Student: The target is a bacterial AB hydrolase-1 domain-containing protein: MTISAVAERVPNLLLAAVYLSGFMVPNGMSLLAMLQHETMSSALAPGLFVGDPVAIGATRINVGSTDEAYKSLLKAAFYADVSQSEFVHAASQLHYDEPNAGALAPSEITPGRFGRVPRHYIRCTEDRAIPLKGQDHMIATVDSAIGGKTIVHTLESSHSPFLSQPTTLSKIFIDICDQCLAEQNAEAQ

The starting minibinder is: MAERSRNSIPPDPPDSREIRIRDLEDFFQDSSPELARASLFAGFLGVLITQTGPDRVRLRFNASS

In silico complex, binder last:
Amino acid sequence: MTISAVAERVPNLLLAAVYLSGFMVPNGMSLLAMLQHETMSSALAPGLFVGDPVAIGATRINVGSTDEAYKSLLKAAFYADVSQSEFVHAASQLHYDEPNAGALAPSEITPGRFGRVPRHYIRCTEDRAIPLKGQDHMIATVDSAIGGKTIVHTLESSHSPFLSQPTTLSKIFIDICDQCLAEQNAEAQ
Amino acid sequence: MAERSRNSIPPDPPDSREIRIRDLEDFFQDSSPELARASLFAGFLGVLITQTGPDRVRLRFNASS
């Protein structure tokens, strides 16, 4: 279940939803439809798909590939600013290819449920799996349709700041948590 | 070790961690390879945050499902 689906299902249990250069898919679109949007035209992730996602009913990425061209594309898409040795180490821990059938399912988010959850988007400006234009399009489209406002943070990072910039990323998460708790305390009387 | 989603490890959820807010920096530094692995599968890097105490939160790192 995606974080957007959880936010729609149980909005009152969440302090925040944080999208780290992720798919905050507009209502009525699928992840695959969002990847086909014009703002995603430079995305590298589709070049990694094994088979036709429509024919298979899922997206699949061969994380265990031994093909050097495929591995180079995988690094460029998801780990561009990670050192080669750290990428090789991280990839060595990937042991299977799991199809994502949820990639074809339409997003179902509403102002009265998802829209009640404080939402944060950490833009990764150098992300080649999900380009910055696509990130900004999702933020603008969701804000317009759902209401409220996505709180935006920006990193000069690839798709993987957990590896490339863990300290900088942690400070953003600390700030998010501090802000959310301050808002809850003000509301609690 | 956090080889969770690949090795079908037992029910301590590998995608969830209760943490003091002040400890997040050390957590991110120590757990980064596992979290980066999860992000590849999701196409979504996303974190759900819940409060579990005055200075404590639970982070849930979702893979796409």

Where do they meet?

Tutor: The binder's helix lies against target Phe162, Phe173 and Ile174 and reaches a hydrophobic patch around target Val63 and Leu94. Its second strand pairs with target Leu15 to Leu20. All structures and binding effects here are inferred by computation, not measured.

Student: What does p.Phe28Leu with p.Leu45Gly do to the complex's strength?

Tutor: It is predicted to weaken it. Binder Leu28 keeps the same neighbours, but Gly45 retains only its backbone hydrogen bond, losing side-chain contact with target Leu20 and Phe162. Glycine may also loosen the strand.

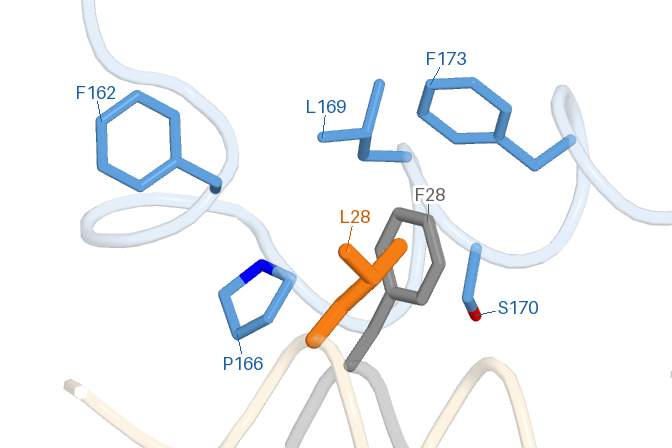
Binder p.Phe28Leu near target Leu169 and Phe173, with the old side chain gray, the new orange and the target blue. Here and below, any dashes link polar atoms that lie close in one sampled model; the description keeps to bonds found in a majority of the models.

Student: Is the design with p.Pro11Leu, p.Ser39Asp and p.Asn62Leu an improvement?

Tutor: Yes, a predicted improvement, and it becomes the parent sequence. Binder Asp39 settles against target Phe162, and Ala63 gains a backbone bond to target Ile3. Binder Leu62 only grazes the target and Leu11 makes no lasting contact, though no change is isolated.

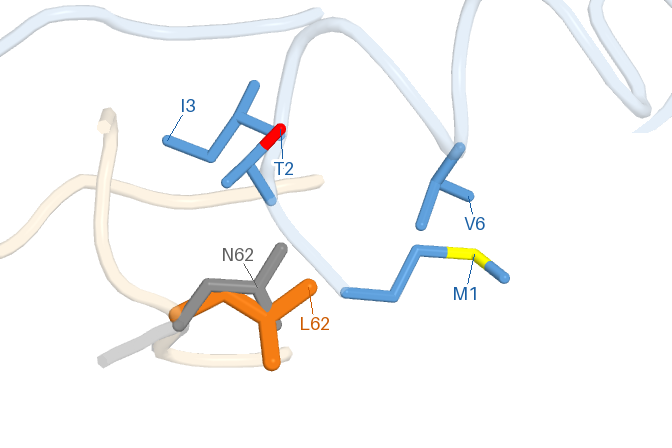
Binder p.Asn62Leu near target Thr2, Ile3 and Val6.

Student: True or false: adding p.Pro33Glu, p.Phe41Glu and p.Gln51Arg would outperform the parent sequence.

Tutor: True, as modelled, and all three carry forward. Binder Glu33 gains a hydrogen bond to target His89, and Arg51 to target Gln184 and Asn185, while Glu41 still meets target Leu94. Long polar side chains plausibly suit these polar partners.

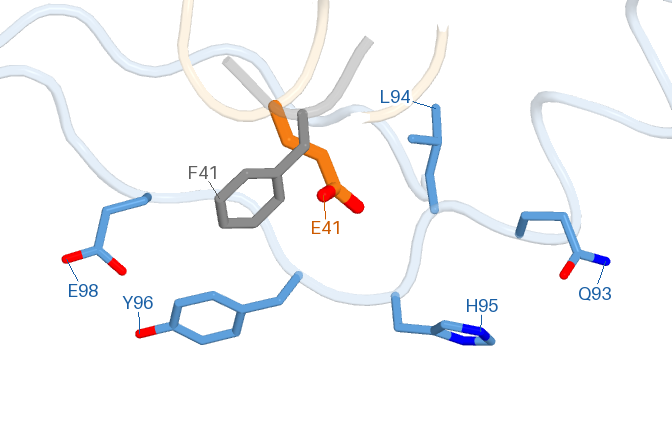
Binder p.Phe41Glu near target Leu94, His95 and Glu98.

Student: Do p.Leu24Phe and p.Leu35Val hurt binding?

Tutor: Yes, predicted binding suffers badly. Binder Phe24 adds target Ser170 and Cys177, and Val35 keeps target Phe162, but three other helix contacts disappear. The larger ring may displace the helix.

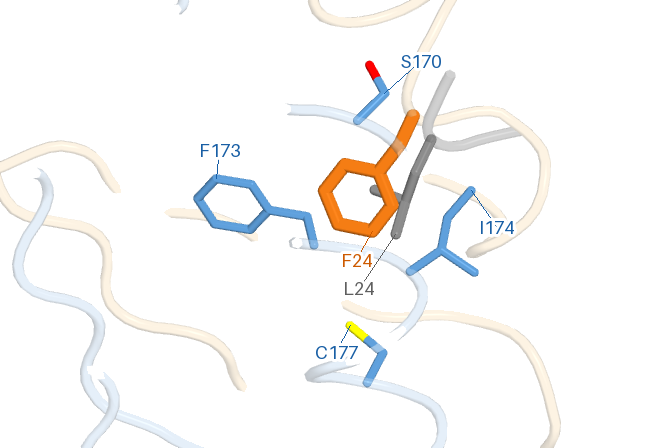
Binder p.Leu24Phe near target Phe173 and Ile174.

Student: How do p.Leu35Phe, p.Arg37Ser and p.Asp39Leu affect the complex's strength?

Tutor: They weaken it in the prediction. Binder Phe35 scarcely reaches target Phe162, and the short Ser37 largely gives up target Gln93 and Leu94. Nonpolar Leu39 cannot keep the binder's hydrogen bond to target His159.

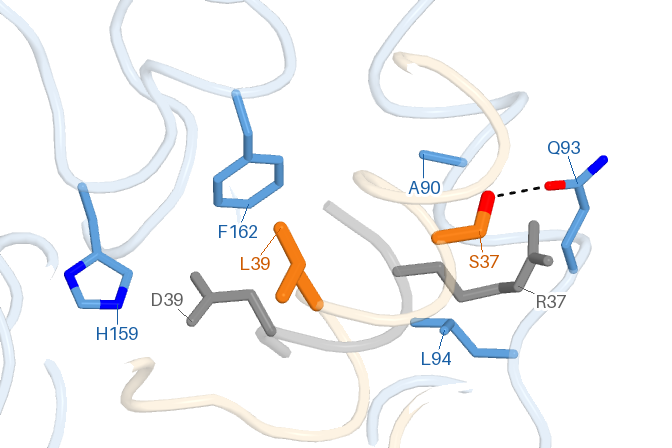
Binder p.Arg37Ser and p.Asp39Leu near target Gln93, Leu94 and His159.

Student: Does p.Asp39Asn with p.Val57Thr improve on the parent sequence?

Tutor: No, it's a large predicted step backward. Binder Asn39 still bonds to target His159 and adds Ser160, while Thr57 brings a hydroxyl beside target Cys177 and Leu181, both of which binder Ile21 loses. Polarity in that oily cluster, or the lost charge, could be responsible.

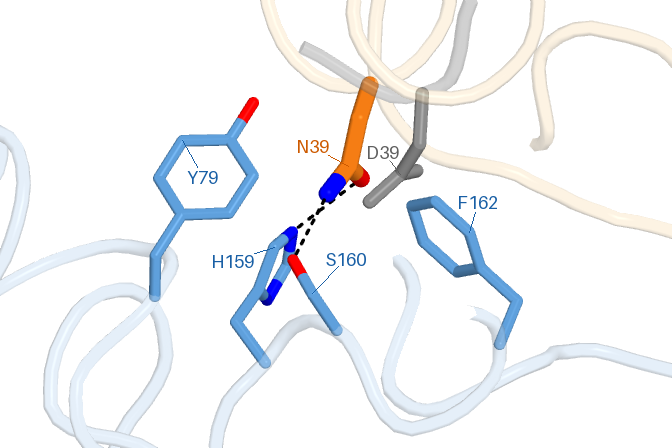
Binder p.Asp39Asn near target His159, Ser160 and Phe162.

Student: True or false: p.Leu24Val, p.Leu35Phe and p.Ala36Trp together would beat the parent sequence.

Tutor: False, they are expected to fall far short. Binder Trp36 reaches several new residues, including target Phe87, and Phe35 keeps target Phe162. However, binder Val24 loses target Phe173, and hydrogen bonds from Gln29 and Glu33 vanish, suggesting a shifted binder helix.

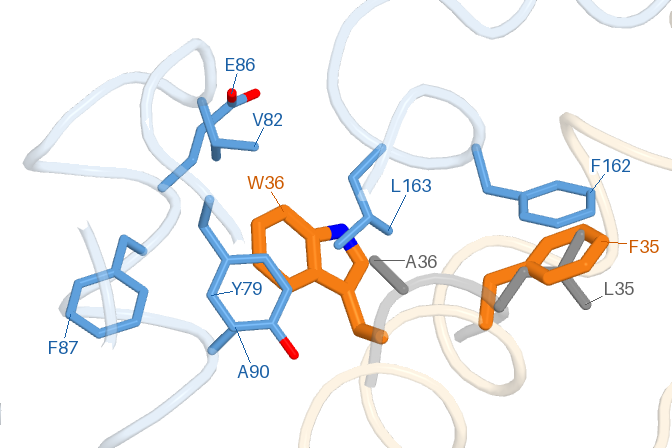
Binder p.Ala36Trp and p.Leu35Phe near target Phe87, Phe162 and Leu163.

Student: Is binding harmed by p.Ile21Val, p.Gln29Ala and p.Ala63Pro?

Tutor: No, computed binding is essentially unchanged, and the parent sequence stays. Binder Val21 loses target Leu181 and Ala29 loses the bond to target Thr167, so those contacts seem dispensable here. Binder Pro63 preserves the backbone bond to target Ile3.

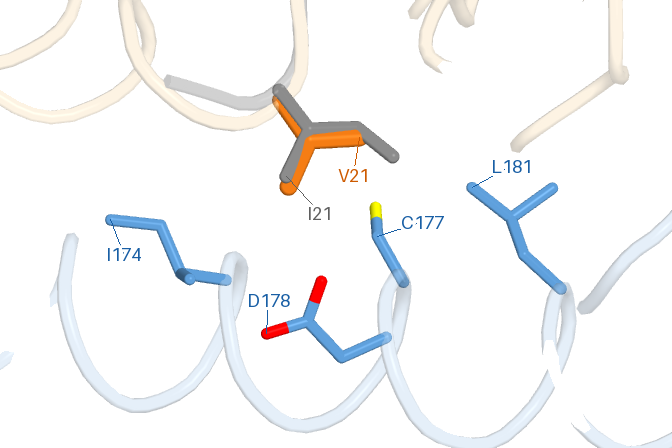
Binder p.Ile21Val near target Ile174, Cys177 and Leu181.

Student: What do p.Leu35Tyr and p.Phe44Leu do to the complex?

Tutor: They weaken the modelled binding. Binder Tyr35 still rests on target Phe162, but Leu44 holds none of the old ring's contacts with target Phe23, Phe78, Ile130 and His159, apparently without enough compensation elsewhere.

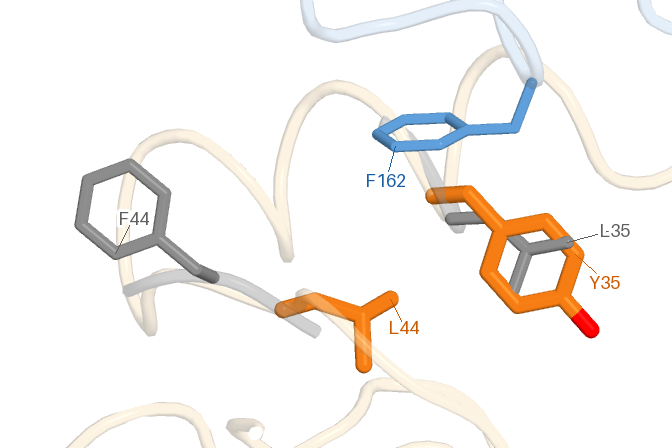
Binder p.Phe44Leu and p.Leu35Tyr with target Phe162, the old binder overlaid on the new pose.

Student: Is p.Phe28Leu with p.Pro54Ile an improvement?

Tutor: No, it's a major predicted setback. Binder Leu28 loses target Phe162 and Leu169, probably for lack of reach. Binder Ile54 only brushes target Leu181, as proline did, though it might alter the loop.

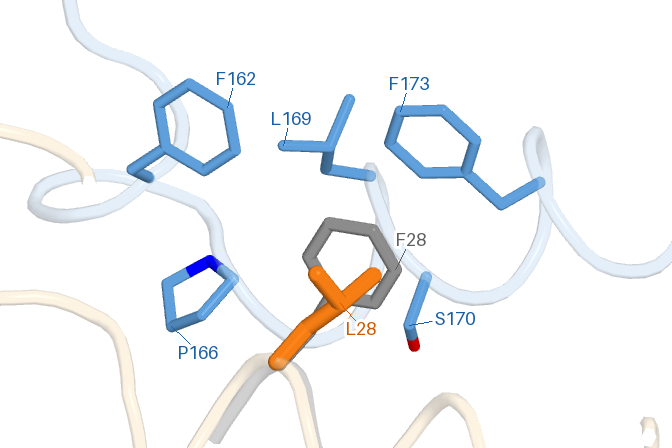
Binder p.Phe28Leu near target Phe162, Leu169 and Phe173.

Student: True or false: p.Leu40Phe with p.Phe44Ala would outperform the parent sequence.

Tutor: True, by prediction, and both are kept. Binder Phe40 holds target Val63, Leu74, Phe78, Tyr79 and Leu94 and adds Ile61, plausibly filling that patch better. Binder Glu41 gains hydrogen bonding to target His95. Binder Ala44 makes little contact, so a ring there seems unnecessary in this combination.

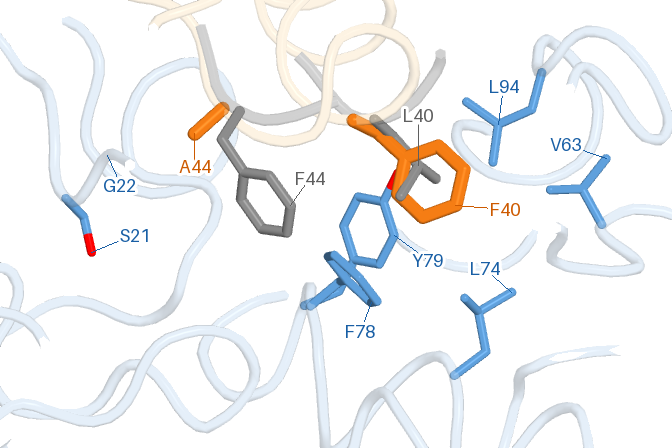
Binder p.Leu40Phe and p.Phe44Ala near target Gly22, Val63 and Phe78.

Student: Do p.Leu48Ile and p.Ala63Glu hurt binding?

Tutor: No, expected binding is about the same, and neither is kept. Binder Ile48 covers the same target Ile3, Val6, Leu14 and Ala17. Binder Glu63 still bonds to target Ile3 through its backbone, which may explain that position's tolerance.

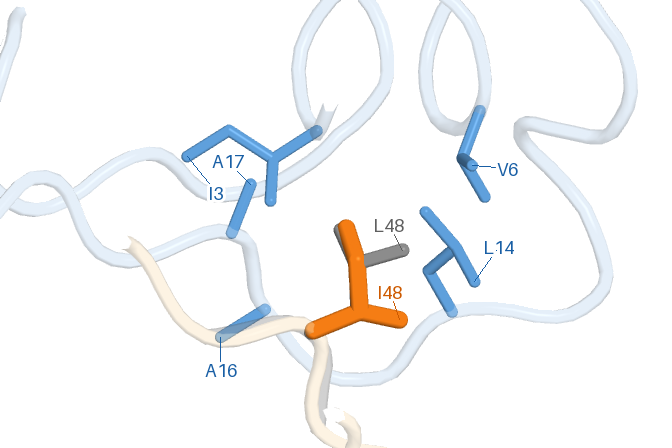
Binder p.Leu48Ile near target Ile3, Val6 and Leu14.

Student: What happens to binding strength with p.Glu33Pro, p.Phe40Leu and p.Glu41Phe?

Tutor: It is predicted to drop. These return to the starting residues: binder Pro33 loses the bond to target His89, Leu40 loses target Ile61 and Phe78, and Phe41 trades hydrogen bonds with target His95 for contact with Glu98.

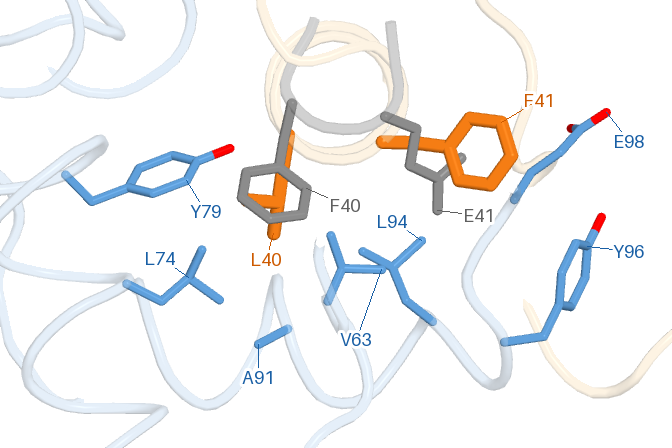
Binder p.Phe40Leu and p.Glu41Phe near target Val63, Leu94 and Glu98.

Student: Do p.Ile21Glu, p.Leu24Phe and p.Ser32Tyr make a better design?

Tutor: No, a far worse one, as computed. Binder Glu21 puts charge in a hydrophobic spot and leaves target Cys177 and Leu181. Binder Tyr32 swaps a bond to target Phe162's backbone for one to His89. Binder Phe24 gains contacts, but the added bulk may unseat the helix.

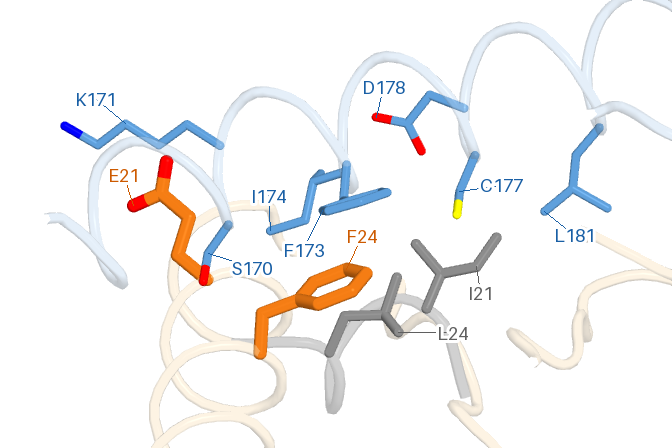
Binder p.Leu24Phe and p.Ile21Glu near target Phe173, Ile174 and Cys177.

Student: True or false: p.Glu25Leu, p.Leu35Phe and p.Ile49Glu would surpass the parent sequence.

Tutor: False, they are predicted to underperform greatly. Binder Leu25 and Phe35 keep their partners. Binder Glu49 stays paired with the strand but loses target Val18 and Cys177, and burying a carboxylate there is probably costly.

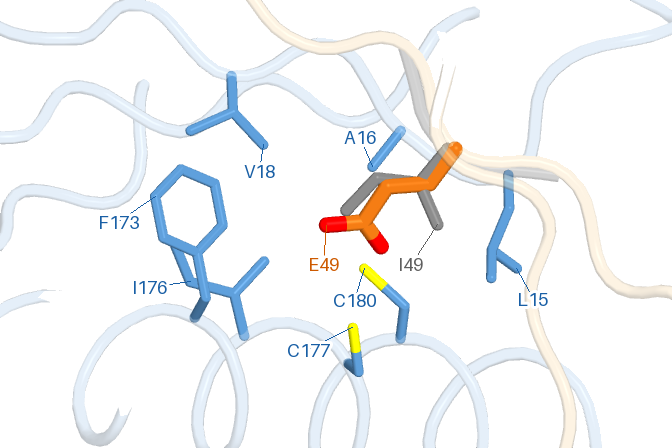
Binder p.Ile49Glu near target Leu15, Val18 and Cys177.

Student: Does binding suffer with p.Asp39Leu, p.Ile49Gln and p.Arg60Tyr?

Tutor: Yes, severely in the model. Binder Gln49 loses both its packing and its backbone bonds to target Leu15 and Ala16, suggesting that even uncharged polarity fits poorly. Binder Leu39 stays on target Phe162, and Tyr60 finds no stable partner.

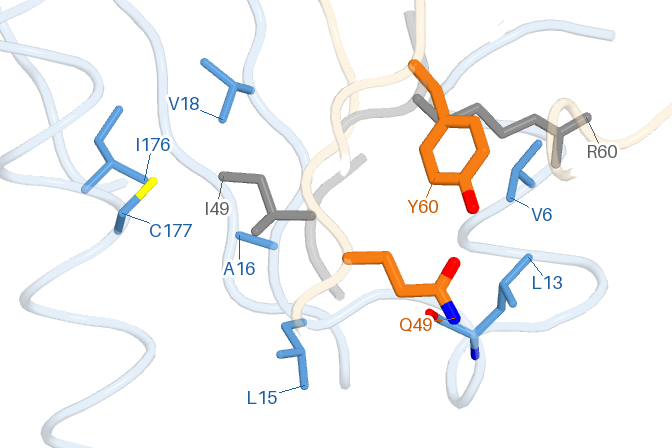
Binder p.Ile49Gln and p.Arg60Tyr near target Val6, Leu15 and Ala16.

Student: Which design is best overall?

Tutor: The one combining p.Pro11Leu, p.Pro33Glu, p.Ser39Asp, p.Leu40Phe, p.Phe41Glu, p.Phe44Ala, p.Gln51Arg and p.Asn62Leu. It has a confidently modelled interface and is predicted to bind far better than the start: MAERSRNSIPLDPPDSREIRIRDLEDFFQDSSEELARADFEAGALGVLITRTGPDRVRLRFLASS

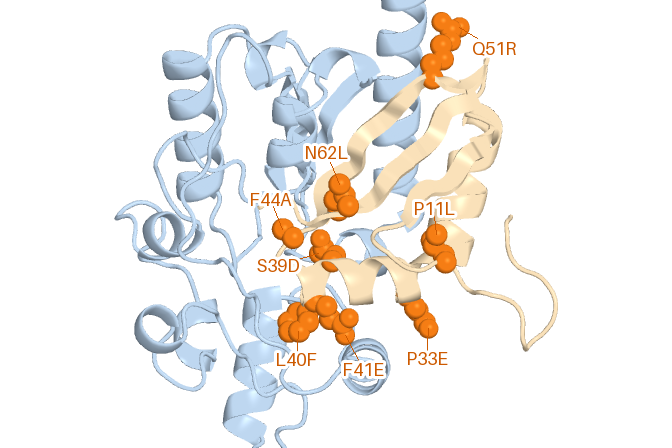
The final complex, with the target pale blue, the binder pale orange and side chains differing from the start as orange spheres.

Student: What does this target want from a binder?

Tutor: The predictions favor a hydrophobic core, with aliphatic side chains at binder positions 21, 24, 35, 48, 49 and 57, phenylalanine at 28 and 40, and backbone pairing through 47 and 49. Around it, they favor small Ser32 and Ala36, Asp39, and hydrogen bonds from binder Glu33, Glu41 and Arg51 to target His89, His95 and Gln184/Asn185, respectively.

They disfavor polar side chains at binder 21, 49 or 57, glycine at 45, resizing Leu24 or Leu35, and large rings at 32 or 36, even when those add contacts. Because the changes come in groups, each single-position preference remains an inference.